Target, a DUF769 domain-containing protein from Xylella fastidiosa: YSNTSNTYQPDGTVLRNPDGTPQKKMDKWWKFNPLCKAEFAGGNGIYFGIRSAASESIETYLQKTIELVSAPDRDYKSHRFIEAPRTETRWGNTWTWFSAYLPSPVGDGMEIWMTPIGDSGYYVRVHMNFIEAARQKNTEDYQRARKLMDGILQSVVIQKQ

Starting design, a 63-residue minibinder: MTVLKIKVDGAEYEIMPDPDDPNTLIIGEREEDEDGEETYRWRKRVTLDPGDELVITVGPSTE

Co-folded model of the target and the binder:
Amino acid sequence: YSNTSNTYQPDGTVLRNPDGTPQKKMDKWWKFNPLCKAEFAGGNGIYFGIRSAASESIETYLQKTIELVSAPDRDYKSHRFIEAPRTETRWGNTWTWFSAYLPSPVGDGMEIWMTPIGDSGYYVRVHMNFIEAARQKNTEDYQRARKLMDGILQSVVIQKQ
Amino acid sequence: MTVLKIKVDGAEYEIMPDPDDPNTLIIGEREEDEDGEETYRWRKRVTLDPGDELVITVGPSTE
């Protein structure tokens, strides 16, 4: 697992220490198994995230997403929900989730599931990026990602002690 | 204290807030020893800056 990466300046160049070496930052994430070598560039991938609700609540994130999908400009005409946002109890947790077609340089489909971690001030966000064409054709790569995503979601247990 | 348990690609993880530091998460991979008792394969603290997110990326090995 890599836990460092380059720091970049706003112009896209690598930020460097006074001795000329790249300035590294510690990544706050790691991979267990890469989905593929191009997973961060190709749009396929599953991300299990823990976020502070104080930084951006589930409700704020969801509202921003709805605004992005619903905005009236030309770029948002290609954006749509595949599954509209909803809150439901599944697998013992109250999940807020949606899936959407939101083309970007890193992919075009996304599926987001969020649930609070009790009263901790944190929430889970499970994020699957996918290629919408692969989903529609139910390719082997999509099936593998779907199985992993479902397994993660079904495995989440939040316990008070 | 709230404990989050998940399975990612067959590996079981446990994540909890550090009670002494609200910006730190304690994360570990659980395993079962020879006697069936749960223990940690590894465990560490991850401190999050404002706006950071702890992310675990899941996918097939690319070797």
């Amino acid at each position: 697992y890599s836990n460092t990466s380059n720091t970049y300046q706003p112009d896209g160049t690598v930020l460097r220490n006074p001795d000329g070496t790249p300035q590294k930052k510690m990544d706050k994430w790691w991979k267990f198994n890469p989905l593929c070598k191009a997973e961060f560039a190709g749009g396929n991938g599953i991300y299990f995230g823990i976020r502070s609700a104080a930084s951006e609540s589930i409700e704020t994130y969801l509202q921003k997403t709805i605004e992005l999908v619903s905005a009236p400009d030309r770029d948002y005409k290609s954006h749509r929900f595949i599954e509209a946002p909803r809150t439901e109890t599944r697998w013992g947790n109250t999940w807020t989730w949606f899936s959407a077609y939101l083309p970007s340089p890193v992919g075009d489909g996304m599926e987001i599931w969020m649930t609070p971690i009790g009263d901790s001030g944190y929430y889970v966000r499970v994020h699957m990026n996918f290629i919408e064409a692969a989903r529609q054709k139910n390719t082997e790569d999509y099936q593998r990602a779907r199985k992993l995503m479902d397994g993660i979601l079904q495995s989440v247990v939040i316990q008070k002690q | 204290m709230t404990v989050l348990k998940i399975k990612v690609d067959g590996a079981e993880y446990e994540i909890m807030p550090d009670p002494d530091d609200p910006n730190t998460l304690i994360i570990g991979e659980r395993e079962e020893d020879e006697d069936g008792e749960e223990t940690y394969r590894w465990r560490k603290r991850v401190t999050l800056d404002p706006g950071d997110e702890l992310v675990i990326t899941v996918g097939p090995s690319t070797e």

The site offered exposed strand edges around a hydrophobic patch formed by target Trp30, Phe32, Phe48 and Ile50. The binder's first strand paired with target Val157, Gln159 and Gln161. Its fifth strand paired with target Ile46, Phe48 and Ile50 on one side and Lys28, Trp30 and Phe32 on the other. An acidic binder loop made salt bridges to target Lys28, Arg51 and Arg125. All structures were predictions, and every outcome was inferred from them without measurement.

Each mutant was made from the incumbent, the best binder so far, and compared with it.

The first mutant, with proline in place of Asp52 and isoleucine in place of Val55, was predicted to be deleterious. Asp52 had formed a salt bridge to target Lys28, while Val55 had made backbone hydrogen bonds with target Lys28 and Trp30. No reliable pose emerged. Losing the charge and stiffening the loop may have hurt, but the substitutions could not be separated.

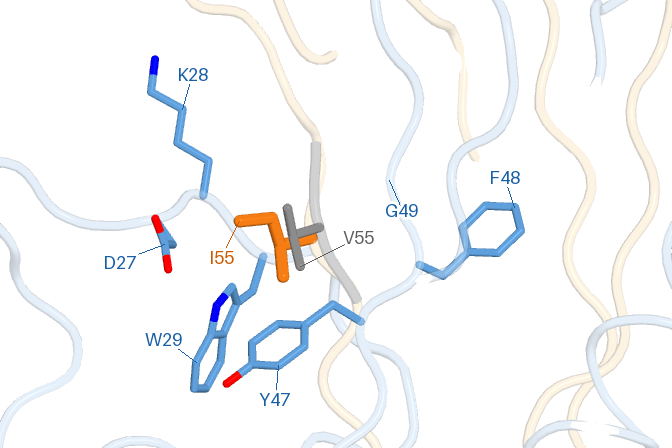
Isoleucine in place of Val55 near target Trp29 and Tyr47, with the old side chain gray, the new one orange and target residues blue. Each close-up shows one of several predicted models, with close polar atoms joined by dashes; the text goes by what most predictions agree on, which may be fewer bonds.

Glutamate in place of Lys44 was predicted to be beneficial. On the fourth strand, the lysine had only grazed target Trp30, and the glutamate held no lasting contact, so local interactions did not explain the gain. Elsewhere, binder Tyr13 moved from target Phe32 to Phe48, and binder Pro17 met target Ser120. This mutant became the incumbent.

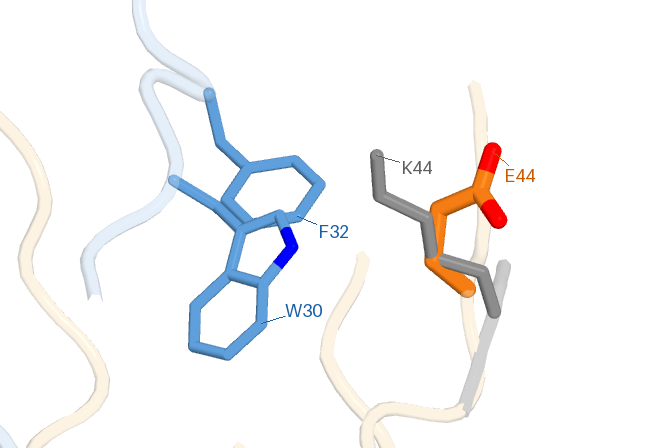
Glutamate in place of Lys44, with target Trp30 and Phe32.

Leucine in place of Val55, together with arginine in place of Gly59, was predicted to be neutral, and the incumbent stayed. Position 55 traded packing against target Tyr47 for a backbone hydrogen bond to target Trp30. Loop position 59 had no consistent partner before or after.

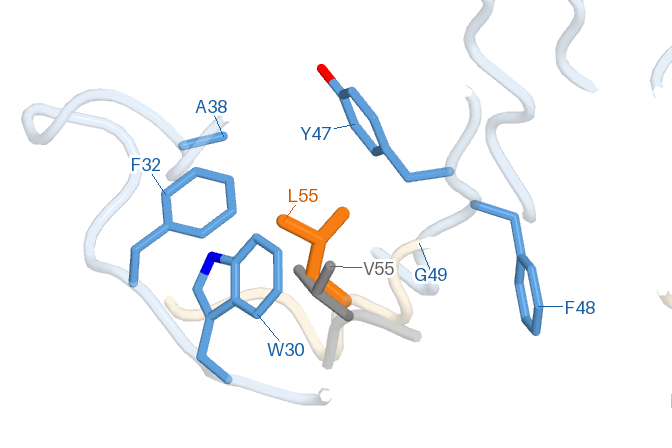
Leucine in place of Val55 near target Trp30 and Tyr47, with the old binder overlaid on the new pose.

On its own, leucine in place of Val55 was predicted to be deleterious. The leucine gave up target Tyr47 and merely brushed Phe48 and Gly49 as the binder shifted. Comparison with the preceding mutant suggested that Arg59 had offset this cost, although no direct contact showed how.

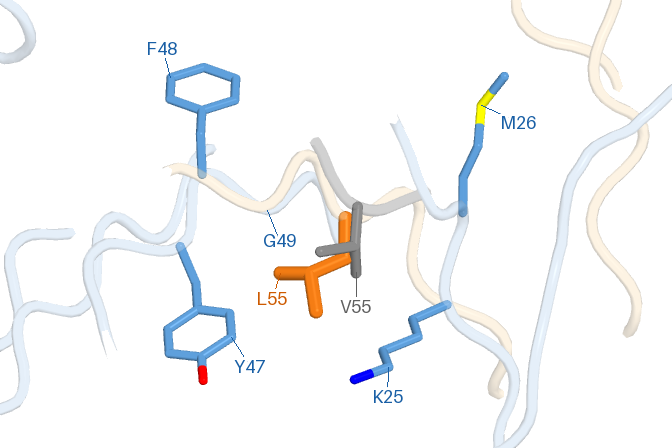
Leucine in place of Val55 beside target Tyr47, Phe48 and Gly49, with the old binder overlaid on the new pose.

The next mutant carried arginine in place of Lys7 and phenylalanine in place of Leu54, a pairing predicted to be deleterious. Position 7 kept its backbone hydrogen bond to target Ser155. Leu54 had lain against target Trp30 and Ile50, whereas the phenylalanine packed against Trp29, Trp30 and Phe32 and kept only the backbone bond to Ile50. The pose moved, perhaps to accommodate the larger ring.

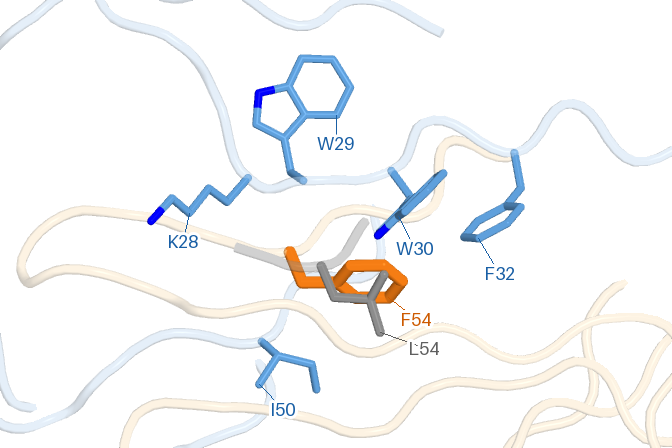
Phenylalanine in place of Leu54 among target Trp29, Trp30, Phe32 and Ile50.

Isoleucine in place of Val58 was predicted to be strongly deleterious. This fifth-strand residue remained paired with target Ile46, but its side chain switched from target Leu148 to Ile152. Binder Ile6 lost its own contact with Ile152, and binder Val8 and Tyr13 left target Phe48. The extra carbon may have crowded a tightly filled space.

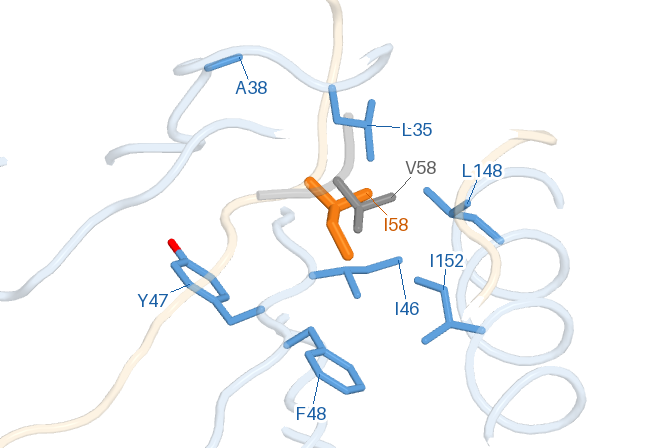
Isoleucine in place of Val58, with target Ile46, Leu148 and Ile152.

For proline in place of Leu25 with glutamate in place of Asp49, the prediction was strongly deleterious. Leu25 had reached from the third strand to target Ile50 and Tyr122, and Asp49 had formed a salt bridge with target Lys28. The mutant could not be placed with confidence. Proline removes a backbone hydrogen-bond donor and suits strands poorly, making it a likelier cause than the charge-preserving glutamate.

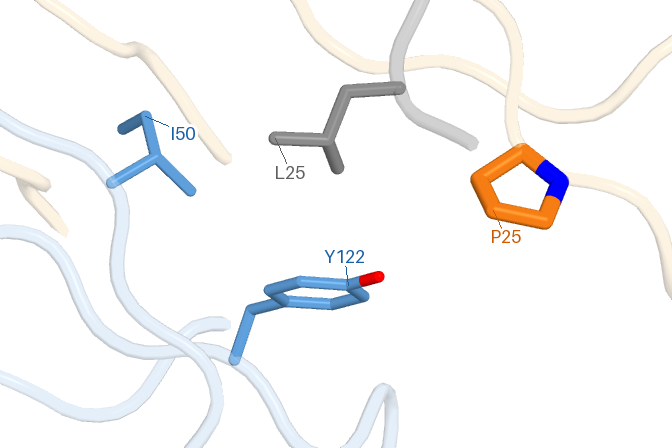
Proline in place of Leu25, laid onto the earlier pose beside target Ile50 and Tyr122.

Another mutant combined proline in place of Leu54, threonine in place of Val55, valine in place of Ile56 and serine in place of Gly59. The set was predicted to be severely deleterious, and its pose was uncertain. Leu54 and Ile56 had supplied both backbone pairing and packing to target Ile50 and Phe48, respectively, with Val55 resting on target Tyr47. The substitutions probably disrupted the fifth strand while reducing its hydrophobic surface.

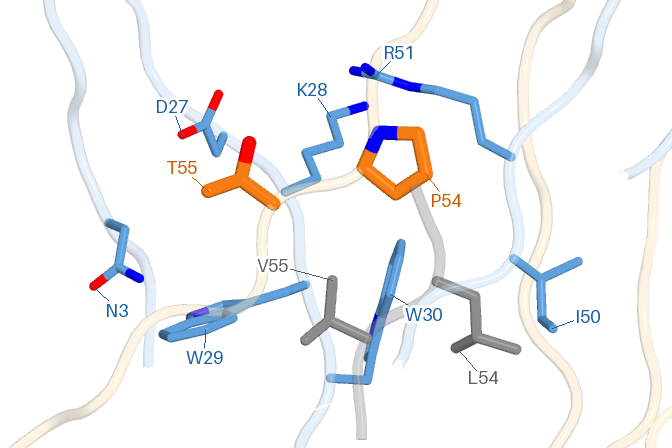
Proline in place of Leu54 and threonine in place of Val55, laid onto the earlier pose near target Trp29, Trp30 and Ile50.

Valine in place of Ile6 and arginine in place of Gly59 were together predicted to be beneficial. The smaller first-strand residue kept target Phe48 and Val156 but released Ile152, and the arginine only skimmed target Asn33. Binder Leu4 gained packing against target Phe48 and Ile50, though it had also done so in deleterious mutants. Neither substitution could be credited alone, and both entered the incumbent.

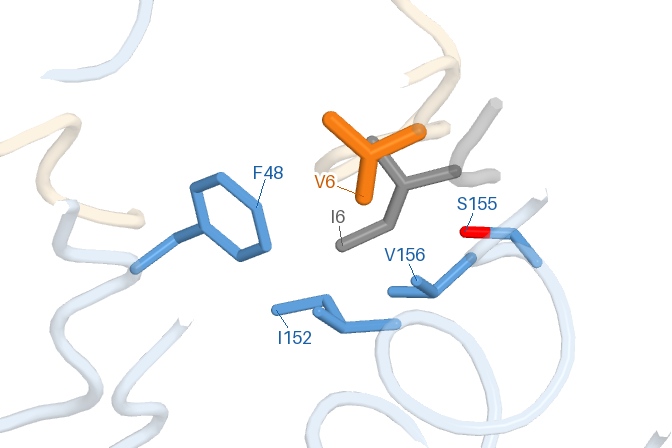
Valine in place of Ile6, with target Phe48, Ile152 and Val156.

Histidine in place of Lys7 plus serine in place of Leu25 was predicted to be strongly deleterious. Lys7 had made a backbone hydrogen bond to target Ser155, and Leu25 had covered target Ile50 and Tyr122. As with the earlier mutant at position 25, no dependable pose remained. A small polar serine would cover that patch poorly, although neither mutant changed Leu25 alone.

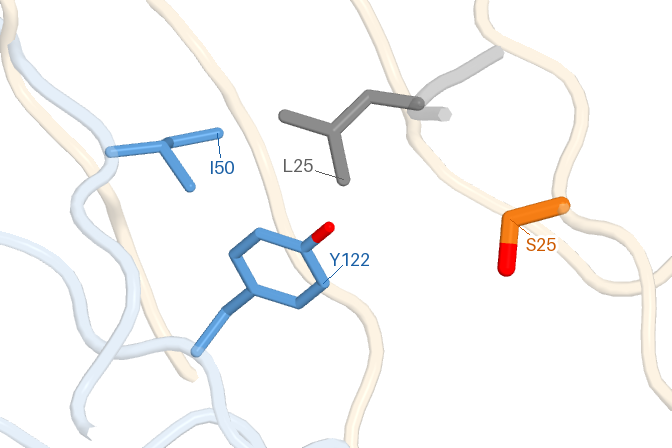
Serine in place of Leu25, laid onto the earlier pose beside target Ile50 and Tyr122.

With leucine in place of Ile27 and histidine in place of Gly51, the predicted effect was severely deleterious. Position 27 made no stable target contact in either form. Gly51 had formed a backbone hydrogen bond to target Ser55, which passed to binder Pro50 as the pose shifted. Binder Glu53 also switched its salt bridge from target Arg125 to Arg51. The loop may have depended on a backbone shape that glycine adopts readily.

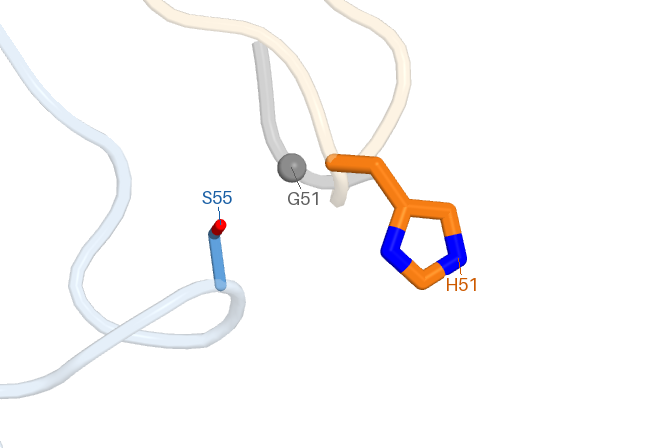
Histidine in place of Gly51 near target Ser55, with the old binder overlaid on the new pose.

A mutant bearing alanine in place of Gly28, isoleucine in place of Trp42, isoleucine in place of Val55 and glycine in place of Arg59 was predicted to be strongly deleterious. Binder positions 28 and 42 lacked persistent target contacts before and after. Ile55 kept target Tyr47 and added packing on Asp27 and Trp29, plus backbone bonds to Lys28 and Trp30. Gly59 bonded to the backbone of target Asn33. These gains left the result unexplained, although binder Leu4, Val8 and Pro17 each lost packing.

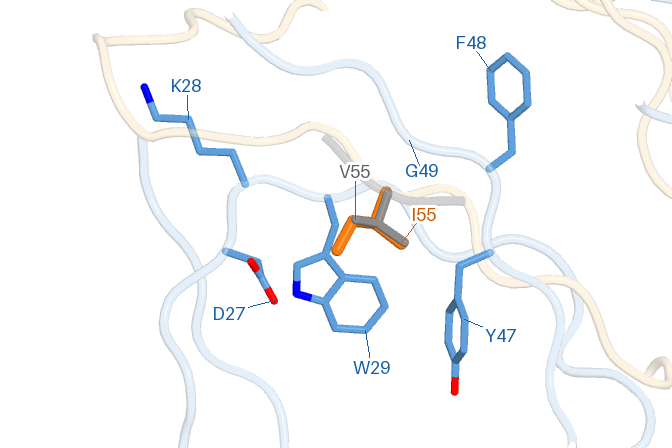
Isoleucine in place of Val55, with target Asp27, Lys28, Trp29 and Tyr47.

Isoleucine in place of Thr2, methionine in place of Leu48, leucine in place of Val55 and glutamate in place of Ser61 were jointly predicted to be beneficial. Ile2 extended first-strand packing from target Ile117 to Gly118 and Ser120, plausibly through its larger nonpolar surface. Loop residue 48 moved from target Lys28 to Tyr122. Leu55 exchanged target Tyr47 for Trp29 and a backbone bond to Trp30, while Glu61 just reached target Leu35. All four were carried forward, with their individual contributions unresolved.

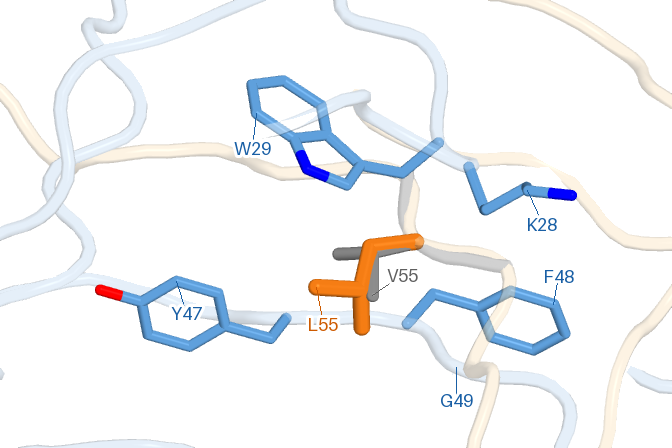
Leucine in place of Val55, with target Lys28, Trp29 and Tyr47.

Isoleucine in place of Leu4 with aspartate in place of Glu44 was predicted to be neutral. Position 4 kept target Ile158 but swapped Phe48 and Val124 for Ile117. Glu44 had by now settled against target Trp30, whereas the aspartate touched target Trp29 and formed a salt bridge to Lys25. In the shifted pose, gains and losses apparently balanced, and neither substitution was kept.

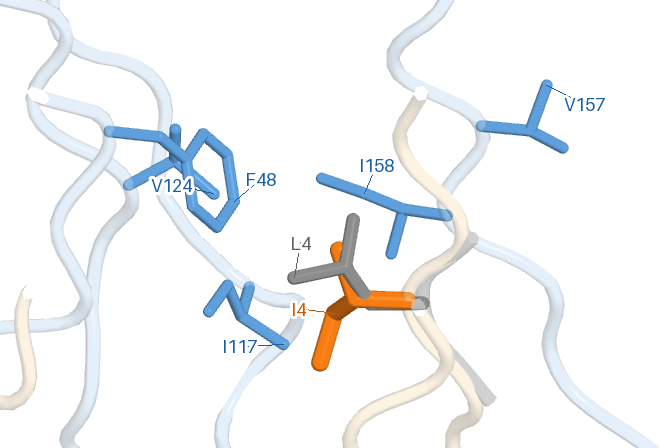
Isoleucine in place of Leu4 near target Phe48, Ile117 and Ile158, with the old binder overlaid on the new pose.

For glutamine in place of Met1, the prediction was neutral, leaving the incumbent unchanged. The pose shifted, but the terminal residue still paired with target Gln161. Because that bond used only backbone atoms, the side chain probably mattered little.

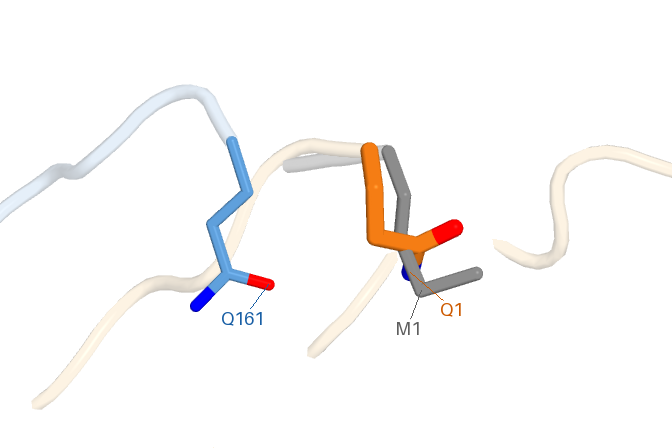
Glutamine in place of Met1, beside target Gln161.

Isoleucine in place of Trp42 was predicted to be strongly deleterious. In this incumbent the fourth-strand tryptophan lay against target Trp30, a contact that isoleucine did not maintain. Binder Pro22 and Leu25 also lost their hold on target Tyr122. The large ring may have supported the binder's own shape too, which would fit the earlier mutant that removed it when it had no regular target partner.

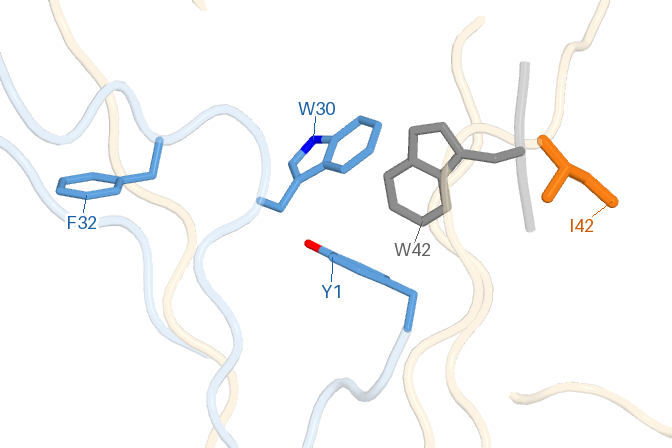
Isoleucine in place of Trp42, with target Tyr1, Trp30 and Phe32.

Alanine in place of Gly28 was predicted to be neutral and was not retained. Neither residue engaged the target from this third-strand position. The added methyl group therefore seemed an unlikely cause of the loss in the earlier combination that included it.

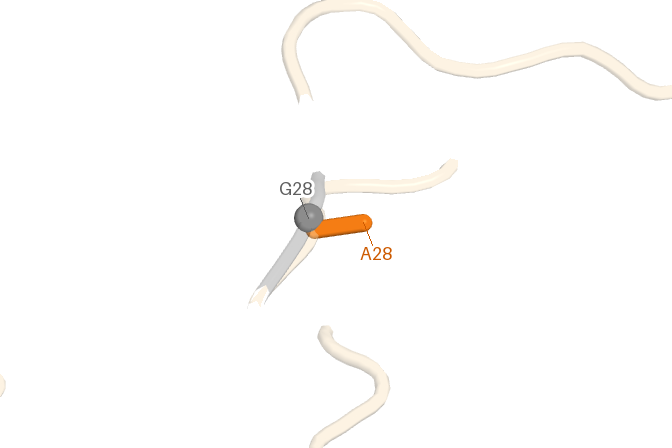
Alanine in place of Gly28, with the old binder overlaid on the new pose and no target residue near enough to draw.

The best design had isoleucine in place of Thr2, valine in place of Ile6, glutamate in place of Lys44, methionine in place of Leu48, leucine in place of Val55, arginine in place of Gly59 and glutamate in place of Ser61. It was predicted to be far better than the start, with a confidently modelled interface.

Final sequence: MIVLKVKVDGAEYEIMPDPDDPNTLIIGEREEDEDGEETYRWRERVTMDPGDELLITVRPETE

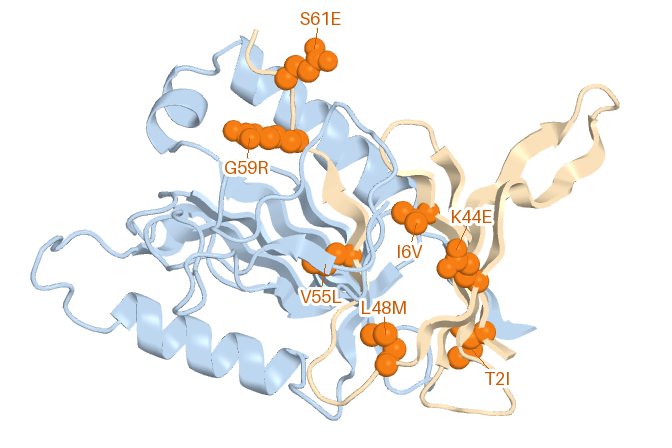
The final complex, with the target pale blue, the binder pale orange and side chains that differ from the start as orange spheres.

Overall, the predictions favored a binder whose first and fifth strands paired with the target backbone and presented aliphatic side chains of suitable size. Binder Leu4, Val6, Val8 and Ile56 surrounded target Phe48, while binder Leu25 and Leu54 covered target Ile50. Single substitutions supported valine over isoleucine at binder position 58, tryptophan over isoleucine at 42, and glutamate over lysine at 44. The favored loop kept Gly51, with acidic Asp49 and Asp52 facing target Lys28 and Glu53 facing target Arg125. Hydrophobic Ile2 and Met48 were favored only within a group, and the effect of Leu55 depended on the substitutions around it. On the less certain evidence of combined substitutions, the predictions disfavored proline at binder positions 25, 52 and 54, a small polar residue at 25, an aromatic ring at 54, and a bulky replacement for Gly51.